# Side-chain swaps in a minibinder against poxvirus interleukin-18-binding protein

How can a pair of helices fit a surface where aromatic rings, exposed backbone and acidic side chains lie close together? Covering nonpolar groups is generally favorable, but any polar group that loses its water needs a new partner. This is the problem posed by the interleukin-18-binding protein of Chordopoxvirinae, here the target of a 70-residue minibinder.

Target sequence: MRILFLIAFMYGCVHPYVNADEIKCPNLNIVTSSGEFRCTGCVKFMPNFSYMYWLAKDMRSDEDAKFIEHLGEGIKEDETVSTIDGRIVTLQKVLHVTDTNKFDNYRFTCVLTTIDGVSKKNIWLK

Starting binder sequence: NARERLRADLRESIRATRAVARLKTRLYEGELRKNAGDRAKRAEIRAKKKKDVGAVKAVIKGLVALLRAV

Predicted structure:
């Protein structure tokens, strides 16, 4: 199978009229509101080739960043929400930090793996 | 060239997603050890492991299939 056919299949069309300047997905963006971090990313085609998750690192500790599931009470990660609009799939994943004292020196990282590689963005409580 | 860039991007994502699968697997195996003797809790942990790690592995499988075809 030729790469060109797979690319066309991935985008659901033959590529005779798309030029090299087609708009790419913007970088990850995090919107903060009252104890919530909403990470938004996008992929150009199928969400089943992507995986979005949060990590948290205690910056006062030498331990590596952990999955939210490892951190116990006071923090929760929602399921990823996908919204399809034509060829663009928007992915959102909300991190809830309810115990801001427990996590006051943590760095949080939203990670998105896609066919276009890995994107990351950091955020802090303040 | 575009083909080599696509292959490099796929390899990066495959590596990262495989690391997620390994870390989640170790997490669930640790939870099983903590709950030795509790049959109901272990069944819950195994079911959650299967669903959670399975989803990550499905993403890996798709990315690897694309890489092989590119």
């Amino acid at each position: 199978m030729r790469i060109l056919f797979l690319i066309a299949f991935m985008y659901g069309c033959v590529h005779p009229y798309v030029n090299a300047d087609e708009i790419k997905c913007p970088n990850l963006n995090i919107v903060t509101s009252s104890g919530e971090f909403r990470c938004t990313g996008c992929v150009k085609f199928m969400p089943n080739f992507s995986y979005m998750y949060w990590l948290a690192k205690d910056m006062r500790s030498d331990e590596d960043a952990k999955f939210i599931e490892h951190l116990g009470e006071g923090i929760k990660e929602d399921e990823t929400v996908s919204t399809i609009d034509g060829r663009i799939v928007t992915l959102q994943k909300v991190l809830h930090v309810t115990d801001t004292n427990k996590f006051d020196n943590y760095r949080f990282t939203c990670v998105l793996t896609t066919i276009d590689g890995v994107s990351k963005k950091n955020i802090w409580l303040k | 060239n575009a083909r080599e860039r696509l292959r490099a991007d796929l390899r990066e994502s495959i590596r990262a997603t495989r690391a997620v699968a390994r870390l989640k697997t170790r997490l669930y195996e640790g939870e099983l050890r903590k709950n030795a003797g509790d049959r109901a809790k272990r069944a819950e942990i195994r079911a959650k492991k299967k669903k959670d790690v399975g989803a990550v592995k499905a993403v890996i499988k798709g990315l690897v299939a694309l890489l092989r075809a590119v």

Structures and outcomes alike are computed rather than measured, with each swap's effect inferred from a predicted interface. Each round is compared with the parent, the best design up to that point.

## Round 1: serine 13 to tryptophan

Problem. What happens when serine 13, in the binder's first helix, changes to tryptophan?

Solution. Predicted affinity decreases. Ser13 hydrogen bonds to the backbone of target Thr114 and Gly117 and sits against that glycine. The variant cannot be placed reliably, but an indole ring is probably too bulky for so close an approach to the loop.

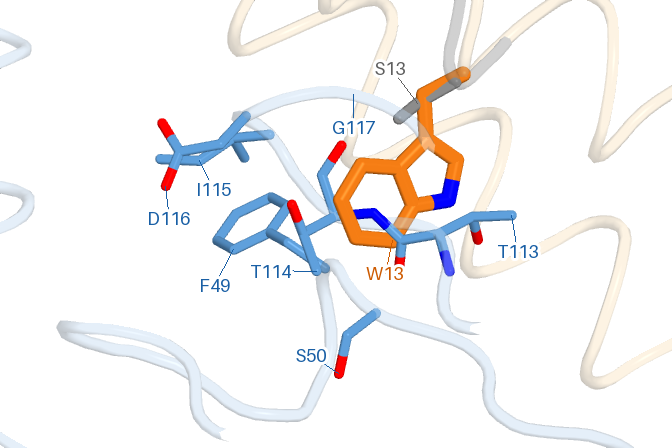
Serine 13 to tryptophan, overlaid on the parent's pose, with the old side chain gray, the new one orange and target residues, including Thr114 and Gly117, blue. In every panel, a dashed line is a polar contact in that particular model; the discussion ignores those that don't recur across predictions.

## Round 2: leucine 63 to valine

Problem. How does leucine 63 to valine, in the binder's second helix, fare?

Solution. It ranks lower. Leu63 rests against target Phe49 and Ile115. The shorter valine may not reach this hydrophobic pair, although the variant's pose is too uncertain to tell.

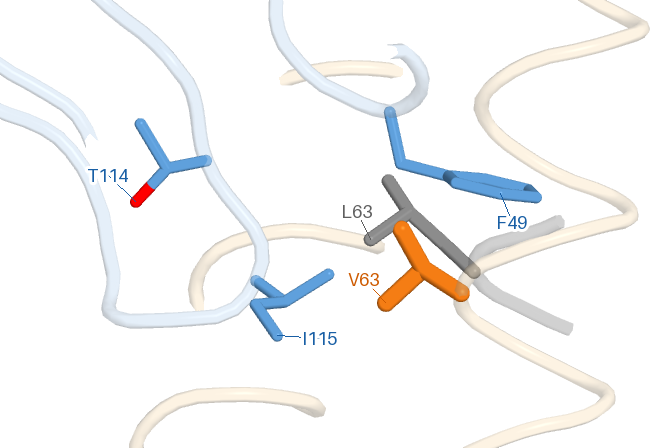
Leucine 63 to valine, with target Phe49, Thr114 and Ile115.

## Round 3: serine 13 to threonine

Problem. What does serine 13 to threonine do?

Solution. The swap is predicted to be deleterious. Threonine keeps a hydroxyl that could bond to the target backbone, but its extra methyl group may crowd the loop. No dependable pose is available to confirm this.

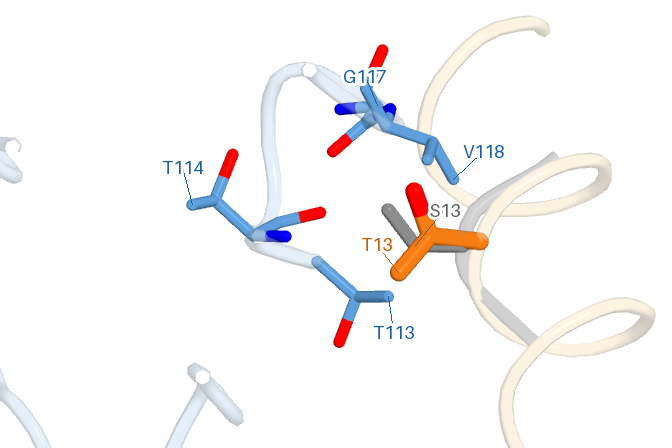
Serine 13 to threonine on the parent's pose, near target Thr114 and Gly117.

## Round 4: threonine 17 to histidine

Problem. Where does threonine 17 to histidine, one turn along the first helix, rank?

Solution. It scores below the parent. Thr17 hydrogen bonds to target Thr113, and a larger, rigid imidazole may not fit the same space. How the variant sits remains unclear.

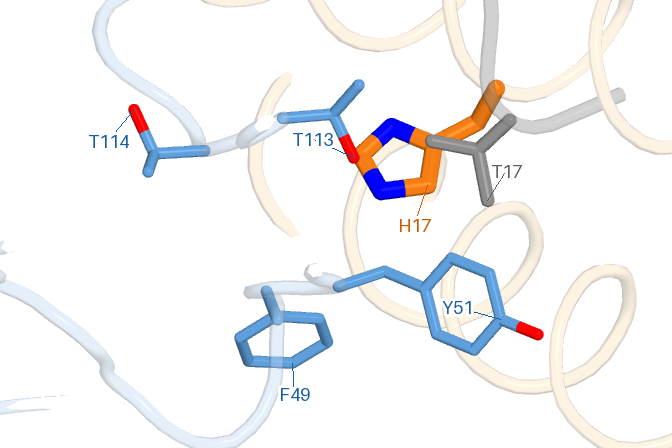
Threonine 17 to histidine, with target Tyr51 and Thr113.

## Round 5: glutamate 12 to phenylalanine

Problem. What follows from glutamate 12 to phenylalanine in the first helix?

Solution. Predicted affinity decreases. Glu12 lies against target Val118 and hydrogen bonds to its backbone. Phenylalanine's ring cannot form that bond, but with no trustworthy model of the complex, the cause stays open.

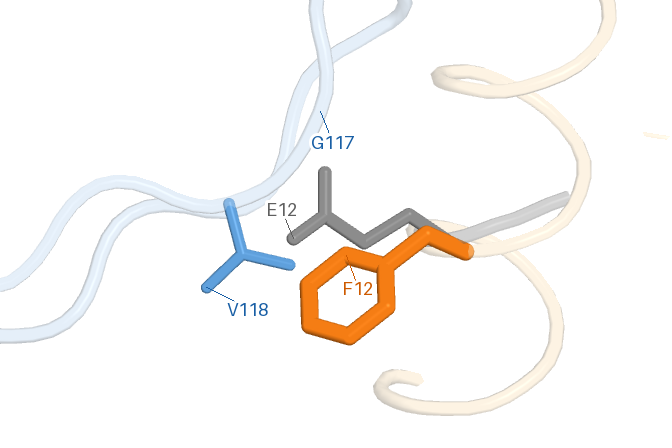
Glutamate 12 to phenylalanine on the parent's pose, beside target Gly117 and Val118.

## Round 6: glycine 62 to valine

Problem. How does the design respond to glycine 62 to valine in the second helix?

Solution. The variant ranks lower, and the starting design remains the parent. Gly62 only grazes target Phe49. A branched side chain might crowd that ring, though the variant's placement is unresolved.

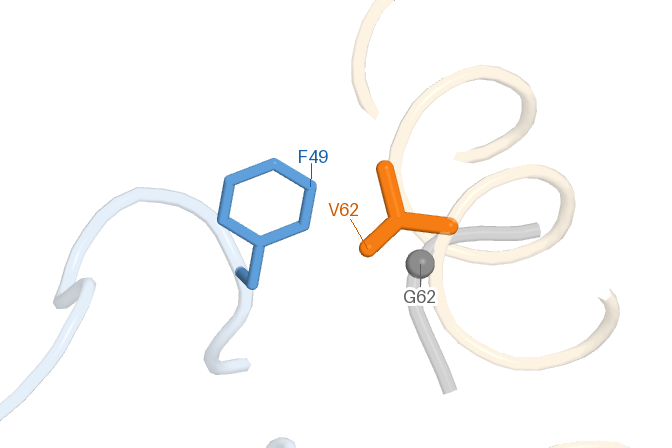
Glycine 62 to valine, beside target Phe49.

## Round 7: leucine 27 to tryptophan

Problem. What is the effect of leucine 27 to tryptophan, late in the first helix?

Solution. Predicted affinity increases greatly, and the swap is carried forward. Both side chains contact target His70, but the broad indole probably covers its ring better. Elsewhere, binder Glu12 gains contact with target Gly117, while binder Val59 loses contact with target Phe49.

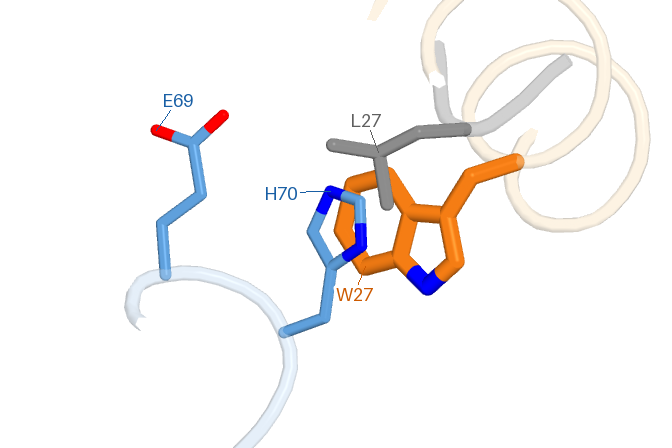
Leucine 27 to tryptophan, with target Glu69 and His70.

## Round 8: glutamate 12 to aspartate, serine 13 to glutamine, aspartate 52 to lysine

Problem. How do these swaps, two in the first helix and one in the second, fare together?

Solution. The variant scores far below the parent. Asp12 loses the glutamate's hold on target Gly117 and Val118, and Gln13 touches target Thr114 and Gly117 without serine's hydrogen bonds. Binder Asp9 and Thr17 also lose their target partners.

Lys52 replaces a likely repulsion from target Glu69 with a salt bridge to target Glu79. The losses along the first helix plausibly outweigh this, but no swap is tested alone.

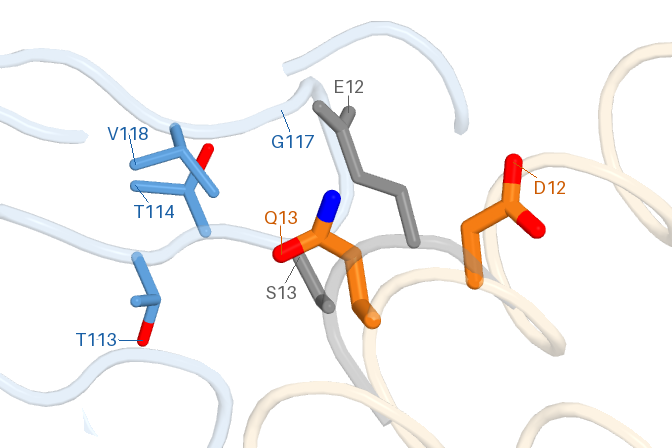
Serine 13 to glutamine and glutamate 12 to aspartate, with target Thr114, Gly117 and Val118.

## Round 9: valine 59 to threonine

Problem. What does valine 59 to threonine do in the second helix?

Solution. It is predicted to be deleterious. Val59 contacts target Ser50 and Tyr51, whereas Thr59 keeps only Tyr51, and binder Glu12 slips off target Gly117. Valine and threonine have similar shapes, so the cost may come from partly burying a hydroxyl in place of a methyl.

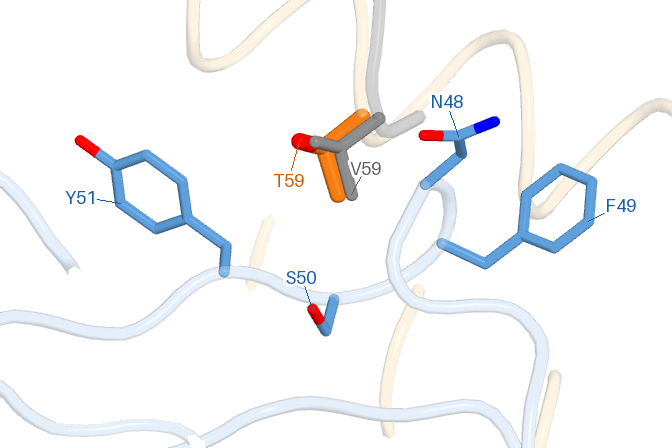
Valine 59 to threonine, with target Phe49, Ser50 and Tyr51.

## Round 10: serine 13 to threonine

Problem. How does serine 13 to threonine rank in a parent carrying Trp27?

Solution. It ranks far lower. Thr13 keeps the backbone hydrogen bonds but leans on target Thr113 and Thr114 instead of Gly117. Binder Glu12 loses its contact with target Gly117 and its bond to Val118, although binder Val59 regains target Phe49. The added methyl seems to disturb how the helix seats against the loop.

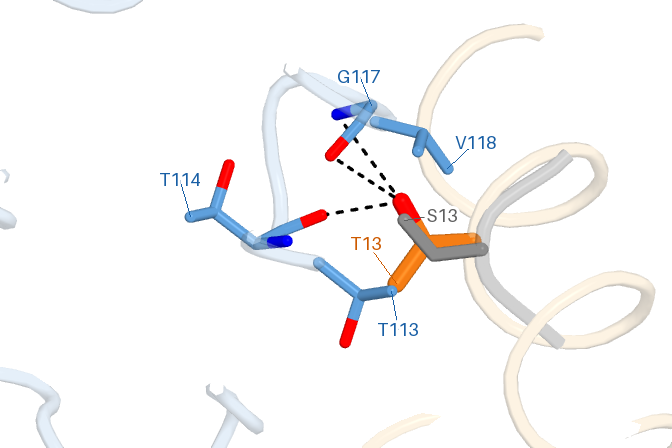
Serine 13 to threonine, with target Thr113, Thr114, Gly117 and Val118.

## Round 11: valine 20 to tyrosine, tryptophan 27 to histidine, valine 59 to leucine

Problem. What is the combined effect of these swaps across both helices?

Solution. Predicted affinity decreases sharply. In the parent, Val20 meets target Tyr53 and Phe67, Trp27 meets target His70, and Val59 meets target Ser50 and Tyr51. Enlarging both valines could crowd the interface while the smaller ring at 27 covers less. The variant has no reliable pose, and the effects cannot be separated.

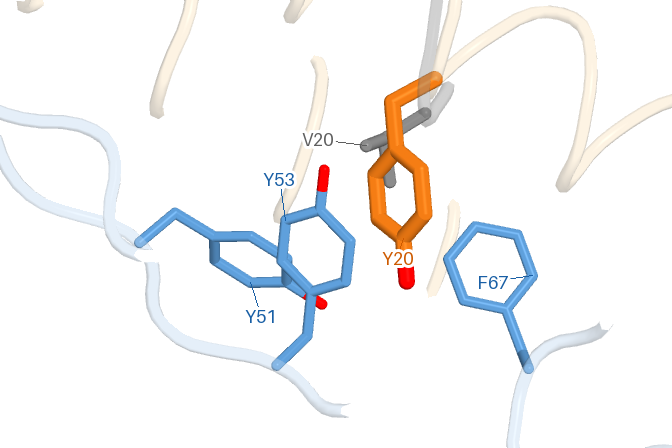
Valine 20 to tyrosine on the parent's pose, among target Tyr51, Tyr53 and Phe67.

## Round 12: leucine 23 to phenylalanine

Problem. What happens with leucine 23 to phenylalanine in the first helix?

Solution. The design scores far below the parent. Phe23 keeps leucine's contact with target Phe67 and also reaches target His70, while binder Glu12 loses target Gly117. These contacts do not explain so large a drop.

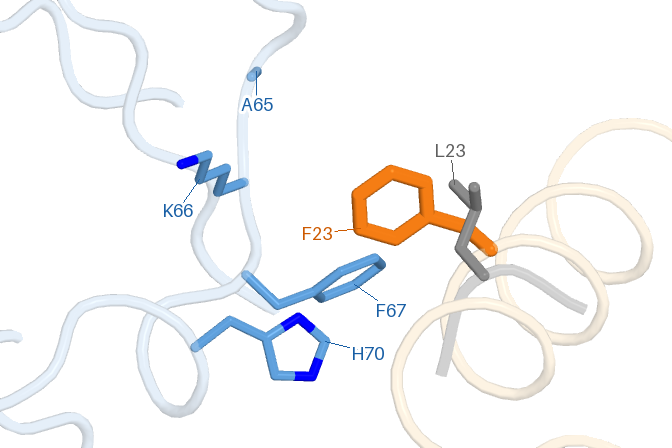
Leucine 23 to phenylalanine, with target Phe67 and His70.

## Round 13: aspartate 52 to serine

Problem. How does aspartate 52 to serine, in the second helix, compare with the parent?

Solution. It ranks higher and becomes the parent. Asp52 holds a negative charge near target Glu69, whereas neutral Ser52 hydrogen bonds to that carboxylate. Binder Tyr28 now bonds to it too. Trading repulsion for hydrogen bonds probably explains the gain, even though binder Glu12 loses its contact with target Gly117 and its bond to Val118.

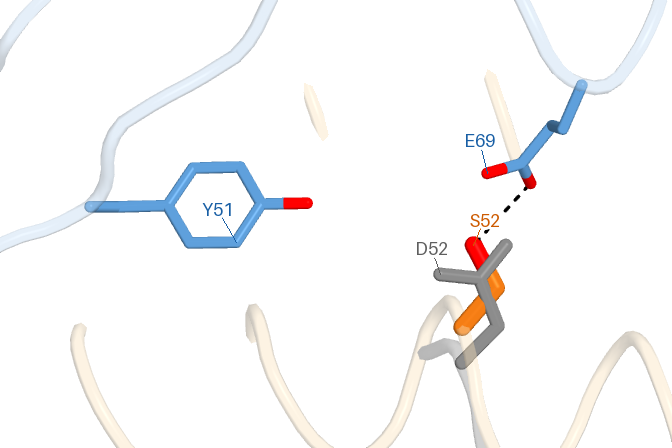
Aspartate 52 to serine, with target Tyr51 and Glu69.

## Round 14: alanine 16 to serine, threonine 17 to leucine, leucine 66 to lysine

Problem. Where does a binder with all three swaps rank?

Solution. It scores above the parent, and all three are kept. Position 16 makes only glancing contact as either alanine or serine. Leu17 gives up the hydrogen bond to target Thr113 and instead nestles against it and target Tyr51. In the second helix, Lys66 touches target Met46, where leucine touched Ile115.

Binder Val59 also gains target Phe49, and binder Leu63 gains target Ile115. Better hydrophobic packing is a reasonable explanation, but the credit belongs to the combination.

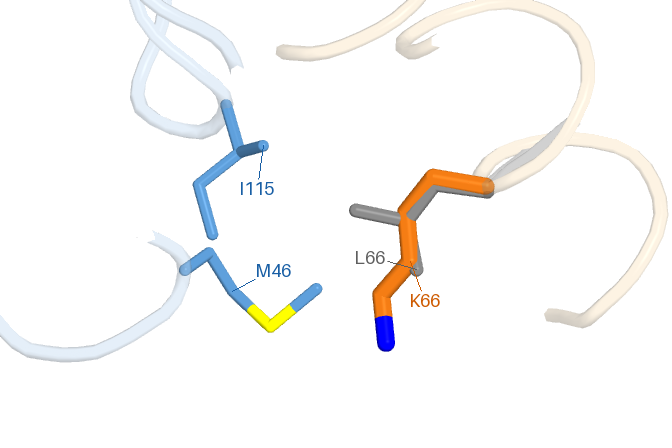
Leucine 66 to lysine, with target Met46 and Ile115.

## Round 15: leucine 10 to tyrosine, leucine 17 to arginine, tyrosine 28 to serine

Problem. What do these three first-helix swaps do together?

Solution. They are predicted to be strongly deleterious. The parent's Leu10 covers target Ile115, its Leu17 contacts target Tyr51 and Thr113, and its Tyr28 bonds to target Glu69. Tyrosine adds bulk, arginine may bury a charge, and serine may fall short of the glutamate. Any could contribute, and the modelled complex is too uncertain to say more.

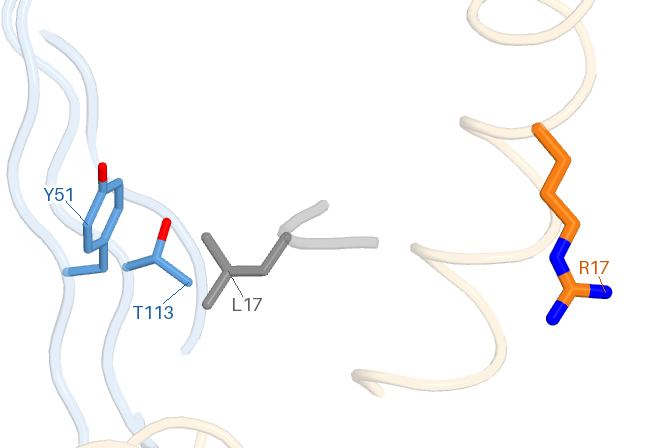
Leucine 17 to arginine on the parent's pose, near target Tyr51 and Thr113.

## Round 16: lysine 66 to tyrosine

Problem. What follows from lysine 66 to tyrosine, near the binder's C-terminus?

Solution. The swap is predicted to be about neutral, so Lys66 stays. Tyrosine keeps the contact with target Met46 and adds target Phe49 and Ile115. The extra contacts bring no clear benefit, suggesting that this position is tolerant.

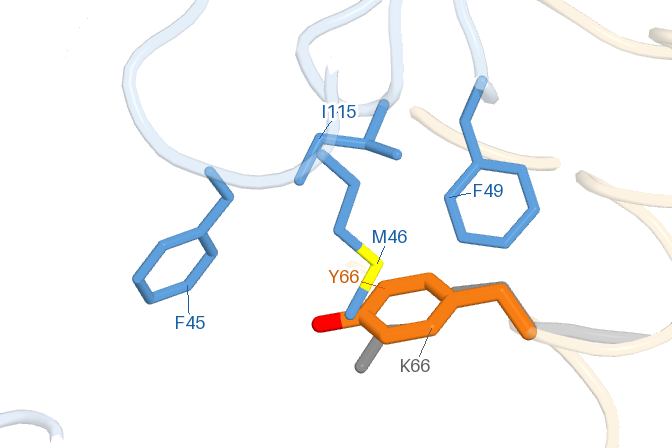
Lysine 66 to tyrosine, with target Met46, Phe49 and Ile115.

## Round 17: valine 56 to methionine

Problem. How does valine 56 to methionine fare in the second helix?

Solution. Predicted affinity decreases. Both residues lie against target Tyr51, so the contacts offer no explanation. Methionine's longer, more flexible chain may be harder to accommodate than compact valine.

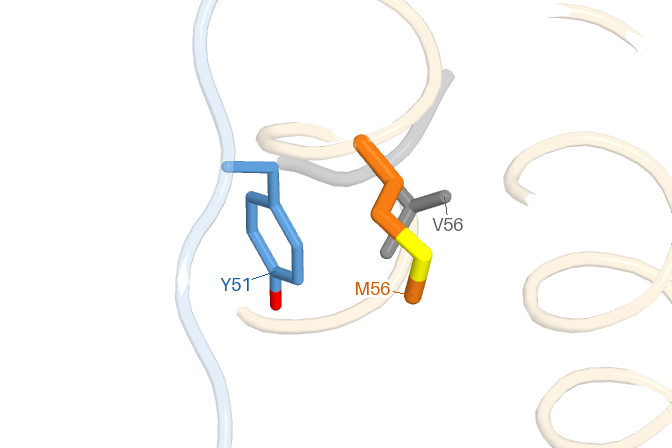
Valine 56 to methionine, beside target Tyr51.

## Round 18: valine 59 to proline

Problem. What is the effect of valine 59 to proline?

Solution. The variant ranks about level with the parent, which is retained. Pro59 keeps valine's contacts with target Phe49 and Tyr51 but loses Ser50. Proline often strains a helix, yet it is compact and nonpolar, which may be why it is tolerated where threonine is disfavored.

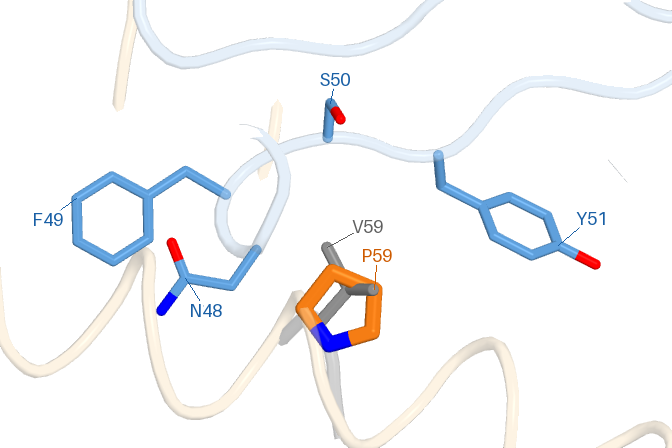
Valine 59 to proline, with target Phe49, Ser50 and Tyr51.

## Round 19: leucine 17 to phenylalanine

Problem. How does leucine 17 to phenylalanine compare with the parent?

Solution. It scores far below. Phe17 retains target Tyr51 and Thr113 and adds Ser50, but nearby contacts give way. Binder Asp9 no longer rests on target Asp116, binder Glu12 leaves target Val118, and binder Ser13 loses its bond to target Gly117. The ring probably wedges the helix away from the loop.

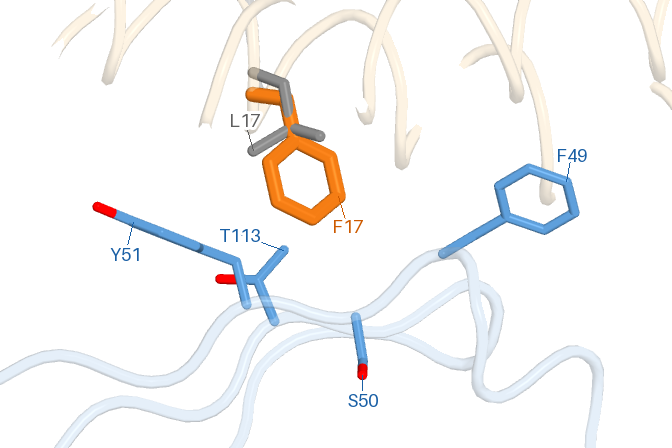
Leucine 17 to phenylalanine, with the parent laid onto the variant's pose, near target Ser50, Tyr51 and Thr113.

## The resulting design

The design from round 14 is the best overall and ranks far higher than the start. It differs from that sequence at Ser16, Leu17, Trp27, Ser52 and Lys66, and its interface is predicted with confidence.

Final binder sequence: NARERLRADLRESIRSLRAVARLKTRWYEGELRKNAGDRAKRAEIRAKKKKSVGAVKAVIKGLVAKLRAV

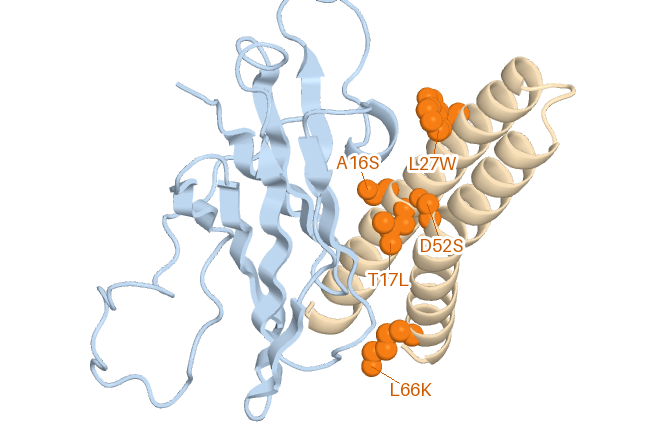
The whole final complex, with the target pale blue, the binder pale orange and side chains that differ from the start as orange spheres.

## What this target wants from a binder

At the target loop from Thr114 to Gly117, the predictions favor a very small hydrogen bond donor, binder Ser13, where even threonine is disfavored. Against target His70 they favor a broad aromatic ring, binder Trp27. Near target Glu69 they prefer a neutral donor, binder Ser52, to an acid. In the final model, binder Tyr28 and Lys24 also engage that glutamate, and binder Lys51 forms a salt bridge with target Glu79.

Across the target's Phe49, Tyr51, Tyr53, Phe67 and Ile115, the favored design presents aliphatic side chains: leucines at 10, 17, 23 and 63, and valines at 20, 56 and 59. The evidence for Leu10 and Val20 comes only from combined swaps. Binder position 59 also accepts proline, and position 66 takes lysine or tyrosine about equally.

The predictions argue against phenylalanine at binder positions 12, 17 and 23, added bulk at 13, 56 and 62, a hydroxyl at 59 and a shorter side chain at 63. Extra contacts alone do not raise predicted affinity here, and side chains appear to do best when they fit without displacing their neighbors.